The target is a DUF4242 domain-containing protein from a Dehalococcoidia bacterium. Its site is largely helical, with acidic E16 and D17, nonpolar A20, A21, F23 and V27, and basic R24 and R66. Loops add I13, R69, I70 and P71.

Target sequence: MPLYRIRRDVGEISQEDLDAASFRAIVCAPQFPGLKWVRSYWDRFGGRLDCIYEAVNAEQLEEHARVSRIPCDEVSEVTEMLPDTYLHG

The binder is a nanobody, numbered sequentially along its chain.

Starting design: EVQLVESGGGLVQPGGSLRLSCAASGFTSSDYAFAWFRQAPGKEREFVAESPSATLMVYGASVVGRFTMSRDDSKNTVYLQMNSLRAEDTAVYYCAAIDREAQTITFAYWGQGTLVTVSS

A model of the two together, with the target as the first chain:
């Protein structure tokens, strides 16, 4: 399954706003077969989220964002790199 | 002018039930997403439930299975049925709303809150 990074410009938001949005994202996800939230990173000071998803394509993620009422400012296909891949042992 | 007024709070024993209401005025409620938040003394405000649309309900992990949100758009009112109440459910409960088509995750309109106390 392709892996995507979604940049979301959320501005100044609170933890409870983000919690509500996260539950919405989870409840809306079953409408999109193959879509799976992997993890997110919240830059509180910068007002941004970076969300990592598995999905069939970028259009699926854009529609999920629309139905979830969550910003979707950029969607990029990415490849995960982990330190363990480069360890010999 | 958009206004939200919560009611139905009170004192209840553990294991008991309460039904909160949020009367909305100044807009057509079917065009809005509604949510319940709560804030316990000394704690940050916590998401409880949301109705993003007439057919979808979303619950926070701490209340799923015990609380049920509903809406009656003909009366511009949303409800929160709270069952199996626990001491940790003690909080001021707030109703919030936003246009369903808004491009933000925040809520634009907030009520004044209604106090729920769960104590033996």
């Amino acid at each position: 399954m392709p892996l995507y990074r979604i940049r979301r410009d959320v501005g100044e938001i609170s933890q409870e706003d983000l919690d509500a949005a996260s539950f919405r994202a989870i409840v809306c996800a079953p409408q999109f077969p193959g879509l799976k939230w992997v993890r997110s990173y919240w830059d509180r000071f910068g007002g941004r989220l970076d969300c990592i998803y598995e999905a069939v394509n970028a259009e699926q993620l854009e529609e999920h964002a629309r139905v979830s009422r969550i910003p979707c400012d950029e969607v990029s296909e990415v490849t995960e790199m982990l330190p363990d891949t480069y360890l010999h042992g | 002018e958009v206004q939200l007024v919560e009611s139905g709070g009170g004192l209840v024993q553990p294991g008991g039930s309460l039904r909160l209401s949020c009367a909305a005025s100044g807009f057509t409620s079917s065009d809005y997403a509604f949510a319940w938040f709560r804030q316990a003394p000394g704690k940050e405000r916590e998401f409880v439930a949301e109705s993003p649309s007439a057919t979808l309900m979303v619950y926070g992990a701490s209340v799923v299975g015990r609380f049920t949100m509903s809406r009656d758009d003909s009366k511009n009112t949303v409800y929160l049925q709270m069952n199996s109440l626990r001491a940790e459910d003690t909080a001021v409960y707030y109703c919030a709303a936003i246009d369903r088509e808004a491009q933000t995750i925040t809520f634009a309109y907030w009520g004044q809150g209604t106090l729920v106390t769960v104590s033996s």

All structures and binding outcomes here are computed, with none measured in the laboratory.

## Variant 1: I105T

The binder's I105, in CDR3, lies against the target's I13, D17, L18, A21, I70 and P71. What I105T does, by prediction, is leave binding about as it was. Threonine keeps only I13 of these, but its backbone hydrogen-bonds to the target's R24, perhaps compensating. The starting design remains the best so far.

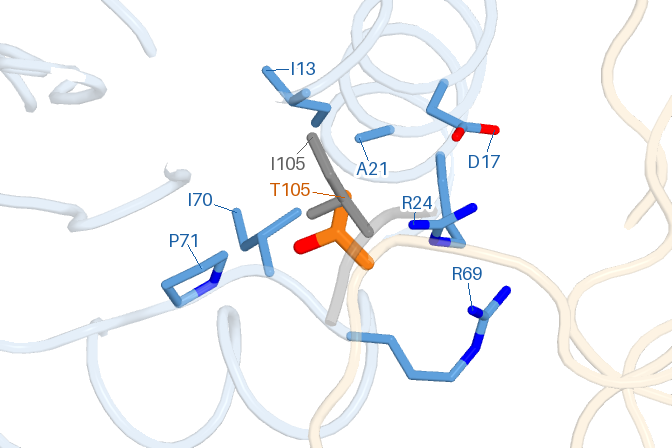
I105T near the target's I13, A21 and R24, with the old side chain gray, the new one orange and target residues blue. In every panel, a dashed line is a polar contact in that particular model; the description keeps to bonds found in a majority of the models.

## Variant 2: F107N

The binder's F107, in CDR3, grazes the target's D17, R24 and R69. Following F107N, the target is expected to be bound less well. The variant cannot be placed reliably, but the lost ring may have supported the loop.

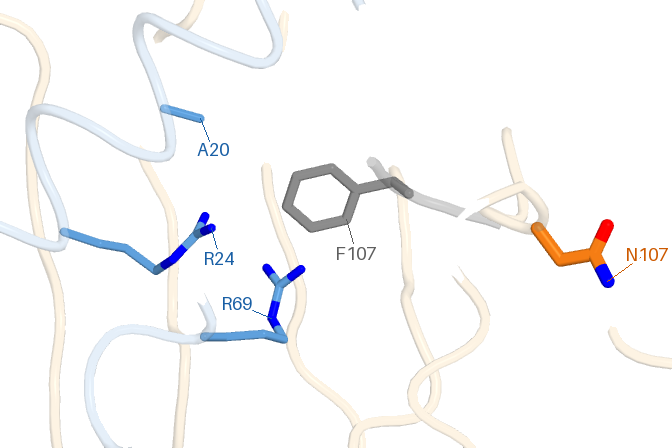
F107N, overlaid on the earlier pose, with the target's A20, R24 and R69.

## Variant 3: I105K

I105K replaces the isoleucine nestled among the target's I13, A21 and I70. The modelled complex is likely looser than with the best design so far. No dependable pose emerges, though a long, charged side chain plausibly suits this mostly nonpolar patch poorly.

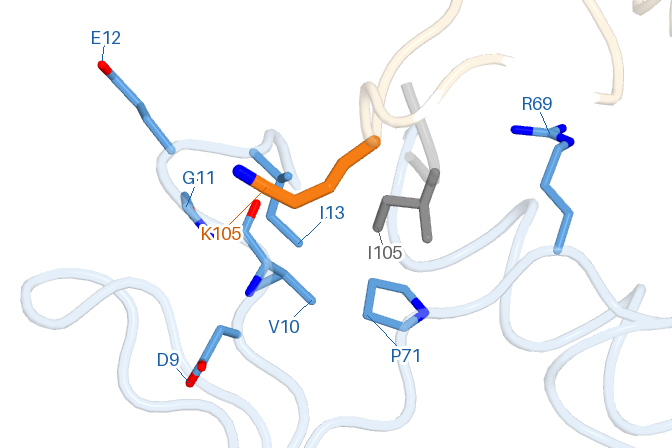
I105K, overlaid on the earlier pose, with the target's I13, R69 and P71.

## Variant 4: V58I

The binder's V58, in CDR2, rests against the target's F23, R24 and V27. V58I gives a worse predicted binder. Its placement is uncertain, but the extra carbon may crowd the helix.

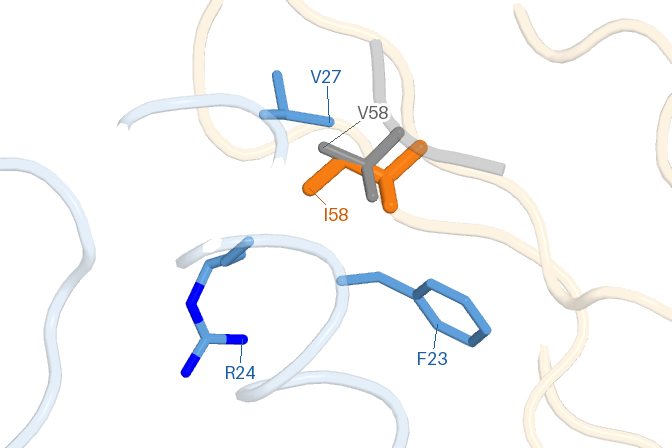
V58I with the target's F23, R24 and V27.

## Variant 5: I105N

I105N puts an amide where isoleucine meets the target's I13, A21 and I70. Its computed effect is to reduce binding, and the pose is unresolved. Since threonine is tolerated, polarity alone seems an insufficient explanation. Branching at the beta carbon, shared by isoleucine and threonine, may matter.

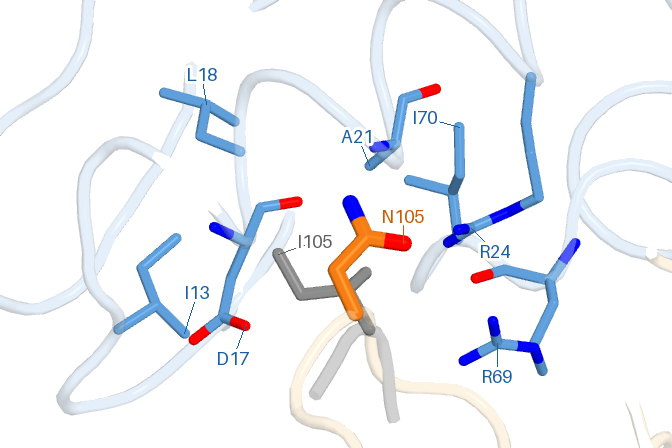
I105N, overlaid on the earlier pose, with the target's I13, A21 and I70.

## Variant 6: I98L

The binder's I98, in CDR3, has only marginal contact with the target's R69. After I98L, the target is predicted to be held more weakly. No trustworthy pose is available, and so slight a contact does not explain the loss.

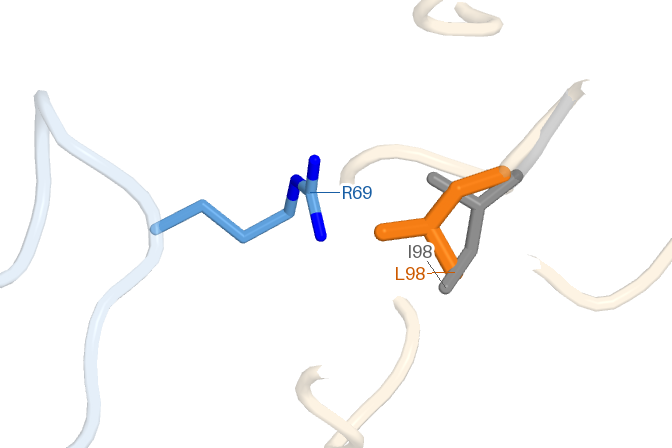
I98L, overlaid on the earlier pose, with the target's R69.

## Variant 7: T104Y

The binder's T104, in CDR3, hydrogen-bonds through its backbone to the target's R69. With T104Y, the modelled complex is likely about as tight as before. That bond persists, as it needs no particular side chain. The binder's I105 and T106 gain backbone bonds to the target's R24 and R69, respectively, while I105 loses the target's D17 and I70. These shifts may cancel, and the edit is not kept.

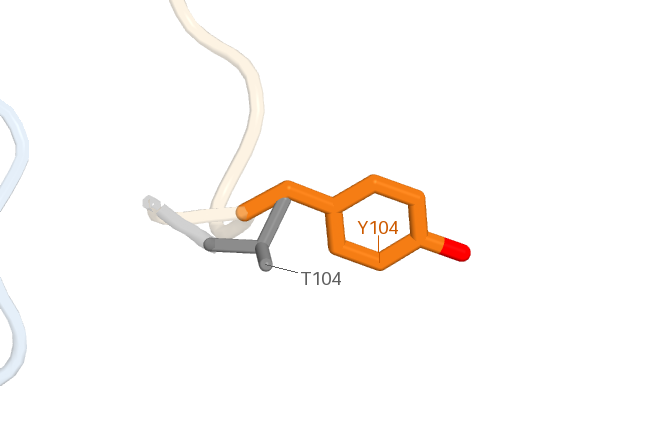
T104Y, with no target residue close enough to be drawn.

## Variant 8: V58M

V58M lengthens the side chain facing the target's F23, R24 and V27. The prediction is a worse binder, with no reliable pose. Both larger replacements lose ground, suggesting that space here is limited.

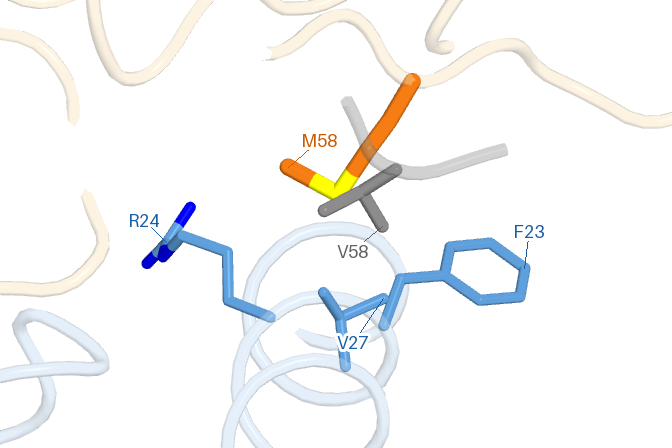
V58M with the target's F23, R24 and V27.

## Variant 9: I98L/F107L

I98L/F107L changes two CDR3 residues that skim the target's R69, with F107 also near its D17 and R24. Together the edits are predicted to weaken binding, and the pose is doubtful. I98L is unfavorable alone, so the part played by F107L is unknown.

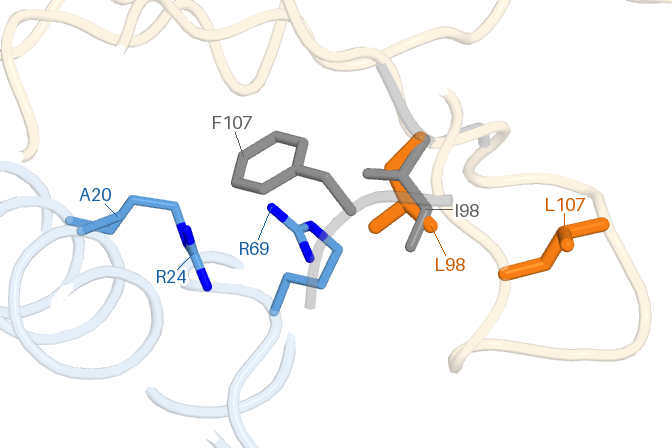
I98L/F107L, overlaid on the earlier pose, with the target's A20, R24 and R69.

## Variant 10: L56F

The binder's L56, in CDR2, leans on the target's V27. Following L56F, the target should be bound less well, according to the calculation. The new contacts are uncertain, but a rigid ring may fit this spot less easily than leucine.

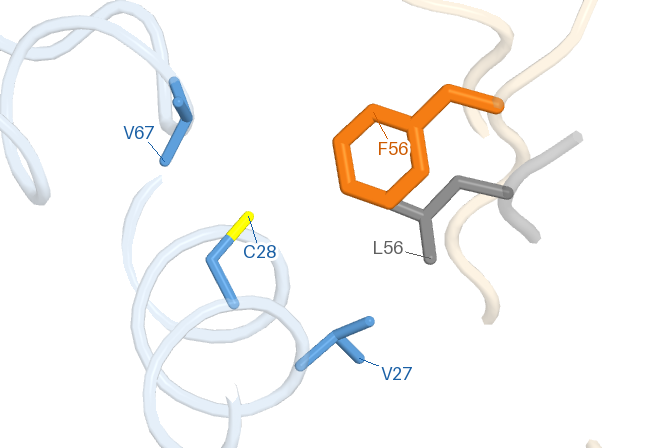
L56F with the target's V27, C28 and V67.

## Variant 11: Y59F

The binder's Y59, in CDR2, just brushes the target's F23. The complex bearing Y59F is predicted to be tighter than with the best design so far. Phenylalanine makes the same faint contact, while the binder's I98 settles against the target's R69. Removing the hydroxyl may act indirectly, though the contacts do not show how. Y59F is carried forward.

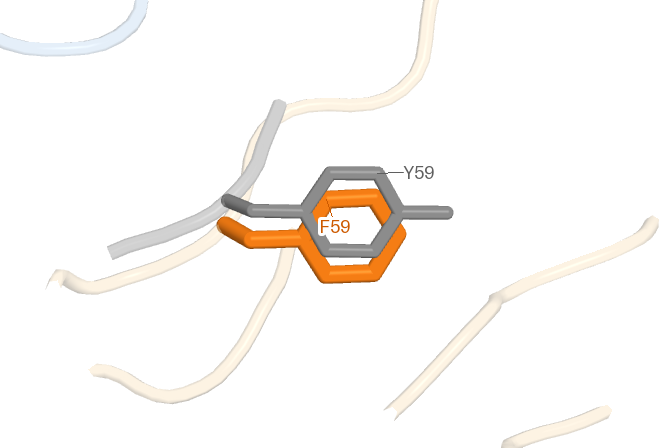
Y59F, with no target residue close enough to be drawn.

## Variant 12: I105V/F107P

The binder's I105 now touches the target's I13, D17, A21 and I70, and F107 grazes its R24 and R69. I105V/F107P yields a far worse predicted binder, without a credible pose. Proline removes a ring of aromatic carbons and constrains the backbone, which could distort CDR3, but neither edit is tested alone.

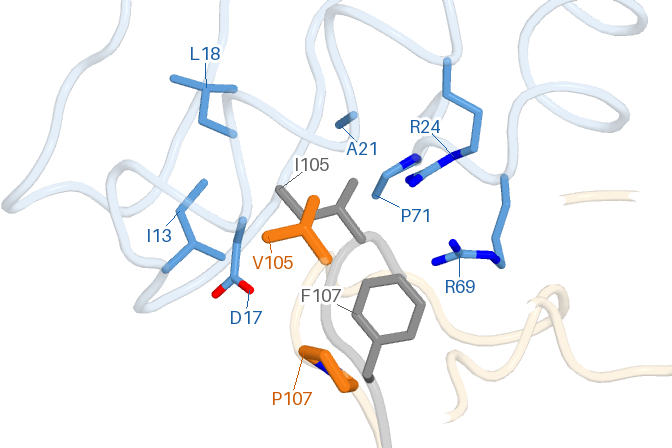
I105V/F107P, overlaid on the earlier pose, with the target's I13, A21, R24 and R69.

## Variant 13: P52I

The binder's P52, in CDR2, sits against the target's R24. What P52I does in the model is boost binding greatly. Isoleucine keeps that contact, while the binder's T104 loses its backbone bond to the target's R69. The contacts alone do not account for the gain, but isoleucine may fit the arginine's aliphatic stem better or free the CDR2 backbone. P52I joins Y59F in the best design so far.

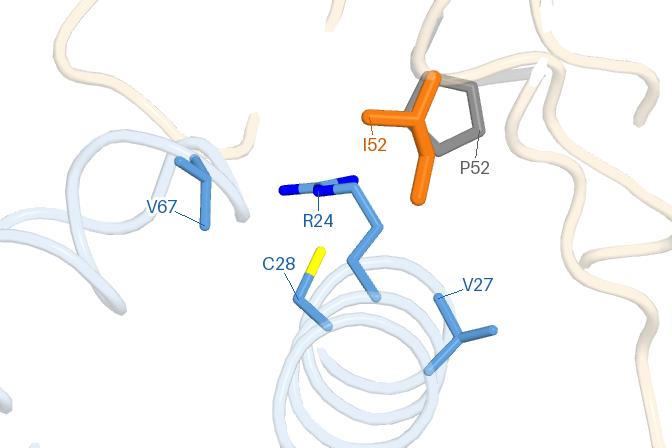
P52I with the target's R24, V27, C28 and V67.

## Variant 14: V58S/I105V

V58S/I105V shrinks two binder residues: V58, against the target's F23 and V27, and I105, against its I13, D17, A21 and I70. The target is expected to be bound better than by the best design so far. Serine retains both contacts, while valine retains I13 and A21. Smaller side chains may let the surfaces settle together, though neither edit can take the credit alone. Both are carried forward.

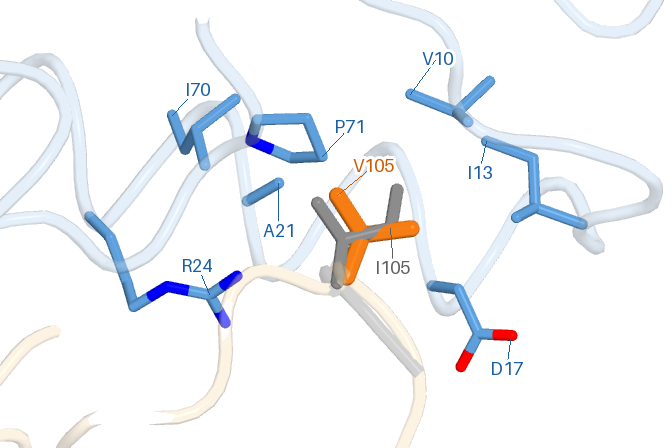
I105V with the target's I13, D17, A21 and I70.

## Variant 15: M57E/F107Y

The binder's M57, in CDR2, lightly touches the target's V27, while F107 skims its D17, A20, R24 and R69. With M57E/F107Y, the computed complex is likely no tighter or looser. Glutamate stays peripheral, and tyrosine hydrogen-bonds to the target's R24 and R69, perhaps only repaying the cost of shedding water. Neither edit is kept.

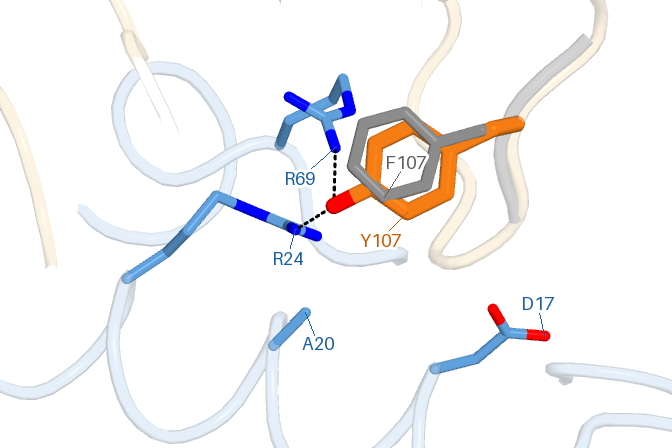
F107Y with the target's D17, A20, R24 and R69.

## Variant 16: A33L

The binder's A33, in CDR1, makes glancing contact with the target's R69. A33L produces a far worse predicted binder. Leucine presses against the target's R24 and R69, and the binder's F107 gains contact with the target's A20. However, R69 loses both its salt bridge to the binder's E50 and its packing with the binder's I98. The added bulk probably displaces this arginine from better partners.

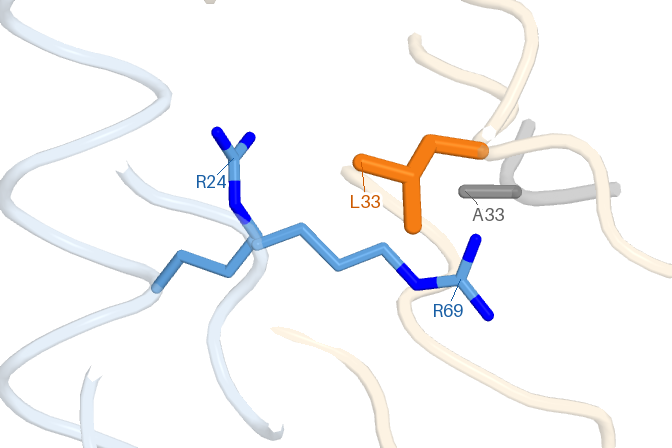
A33L with the target's R24 and R69.

## Variant 17: F107Y

F107Y alone adds a hydroxyl to the ring that skims the target's D17, A20, R24 and R69. It is predicted to leave binding essentially unchanged. Tyrosine hydrogen-bonds to the target's R24, and the binder's T104 regains its backbone bond to the target's R69. Extra bonds again bring no clear benefit, and the matching outcome with M57E suggests that edit matters little. F107Y is not kept.

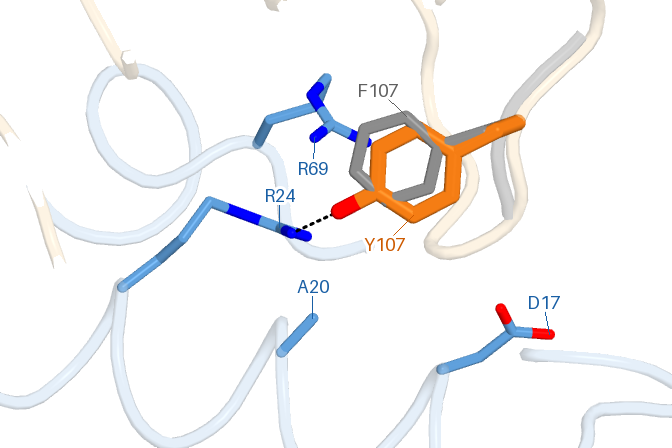
F107Y with the target's D17, A20, R24 and R69.

## What the target wants

The best design overall is P52I/V58S/Y59F/I105V, with a confidently modelled interface and far better predicted binding than the start.

Final design: EVQLVESGGGLVQPGGSLRLSCAASGFTSSDYAFAWFRQAPGKEREFVAESISATLMSFGASVVGRFTMSRDDSKNTVYLQMNSLRAEDTAVYYCAAIDREAQTVTFAYWGQGTLVTVSS

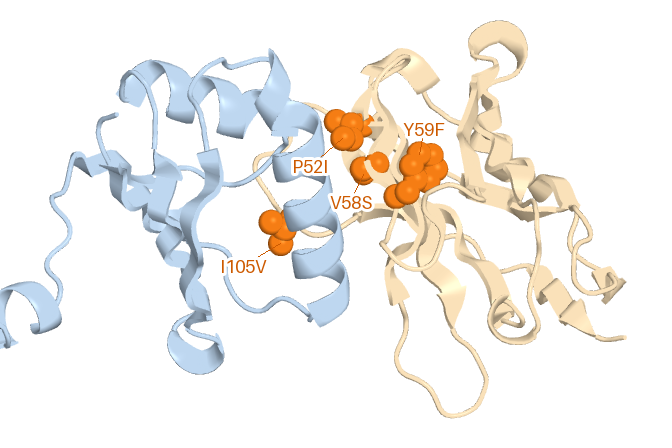
The final complex, with the target pale blue, the binder pale orange and side chains that differ from the start as orange spheres.

The predictions favor nonpolar contact along the target's helix, supported by complementary charges. In the framework, the binder's F37 and R45 meet the target's E16, and F47 covers the target's A20 and F23. The binder's E50 forms salt bridges with the target's R24 and R69, and its E101 forms one with the target's R66. These positions are not varied, so their importance is inferred from structure.

In CDR2, the predictions favor isoleucine at 52 against the target's R24, leucine at 56 against its V27, a small residue at 58 against its F23 and V27, and phenylalanine at 59. In CDR3, they favor isoleucine at 98 beside the target's R69, a beta-branched residue at 105 facing its I13 and A21, and an aromatic ring at 107.

They disfavor added bulk at binder positions 33, 56 and 58, lysine or asparagine at 105, and disruption of the salt bridge to the target's R69. Additional hydrogen bonds alone offer little predicted gain.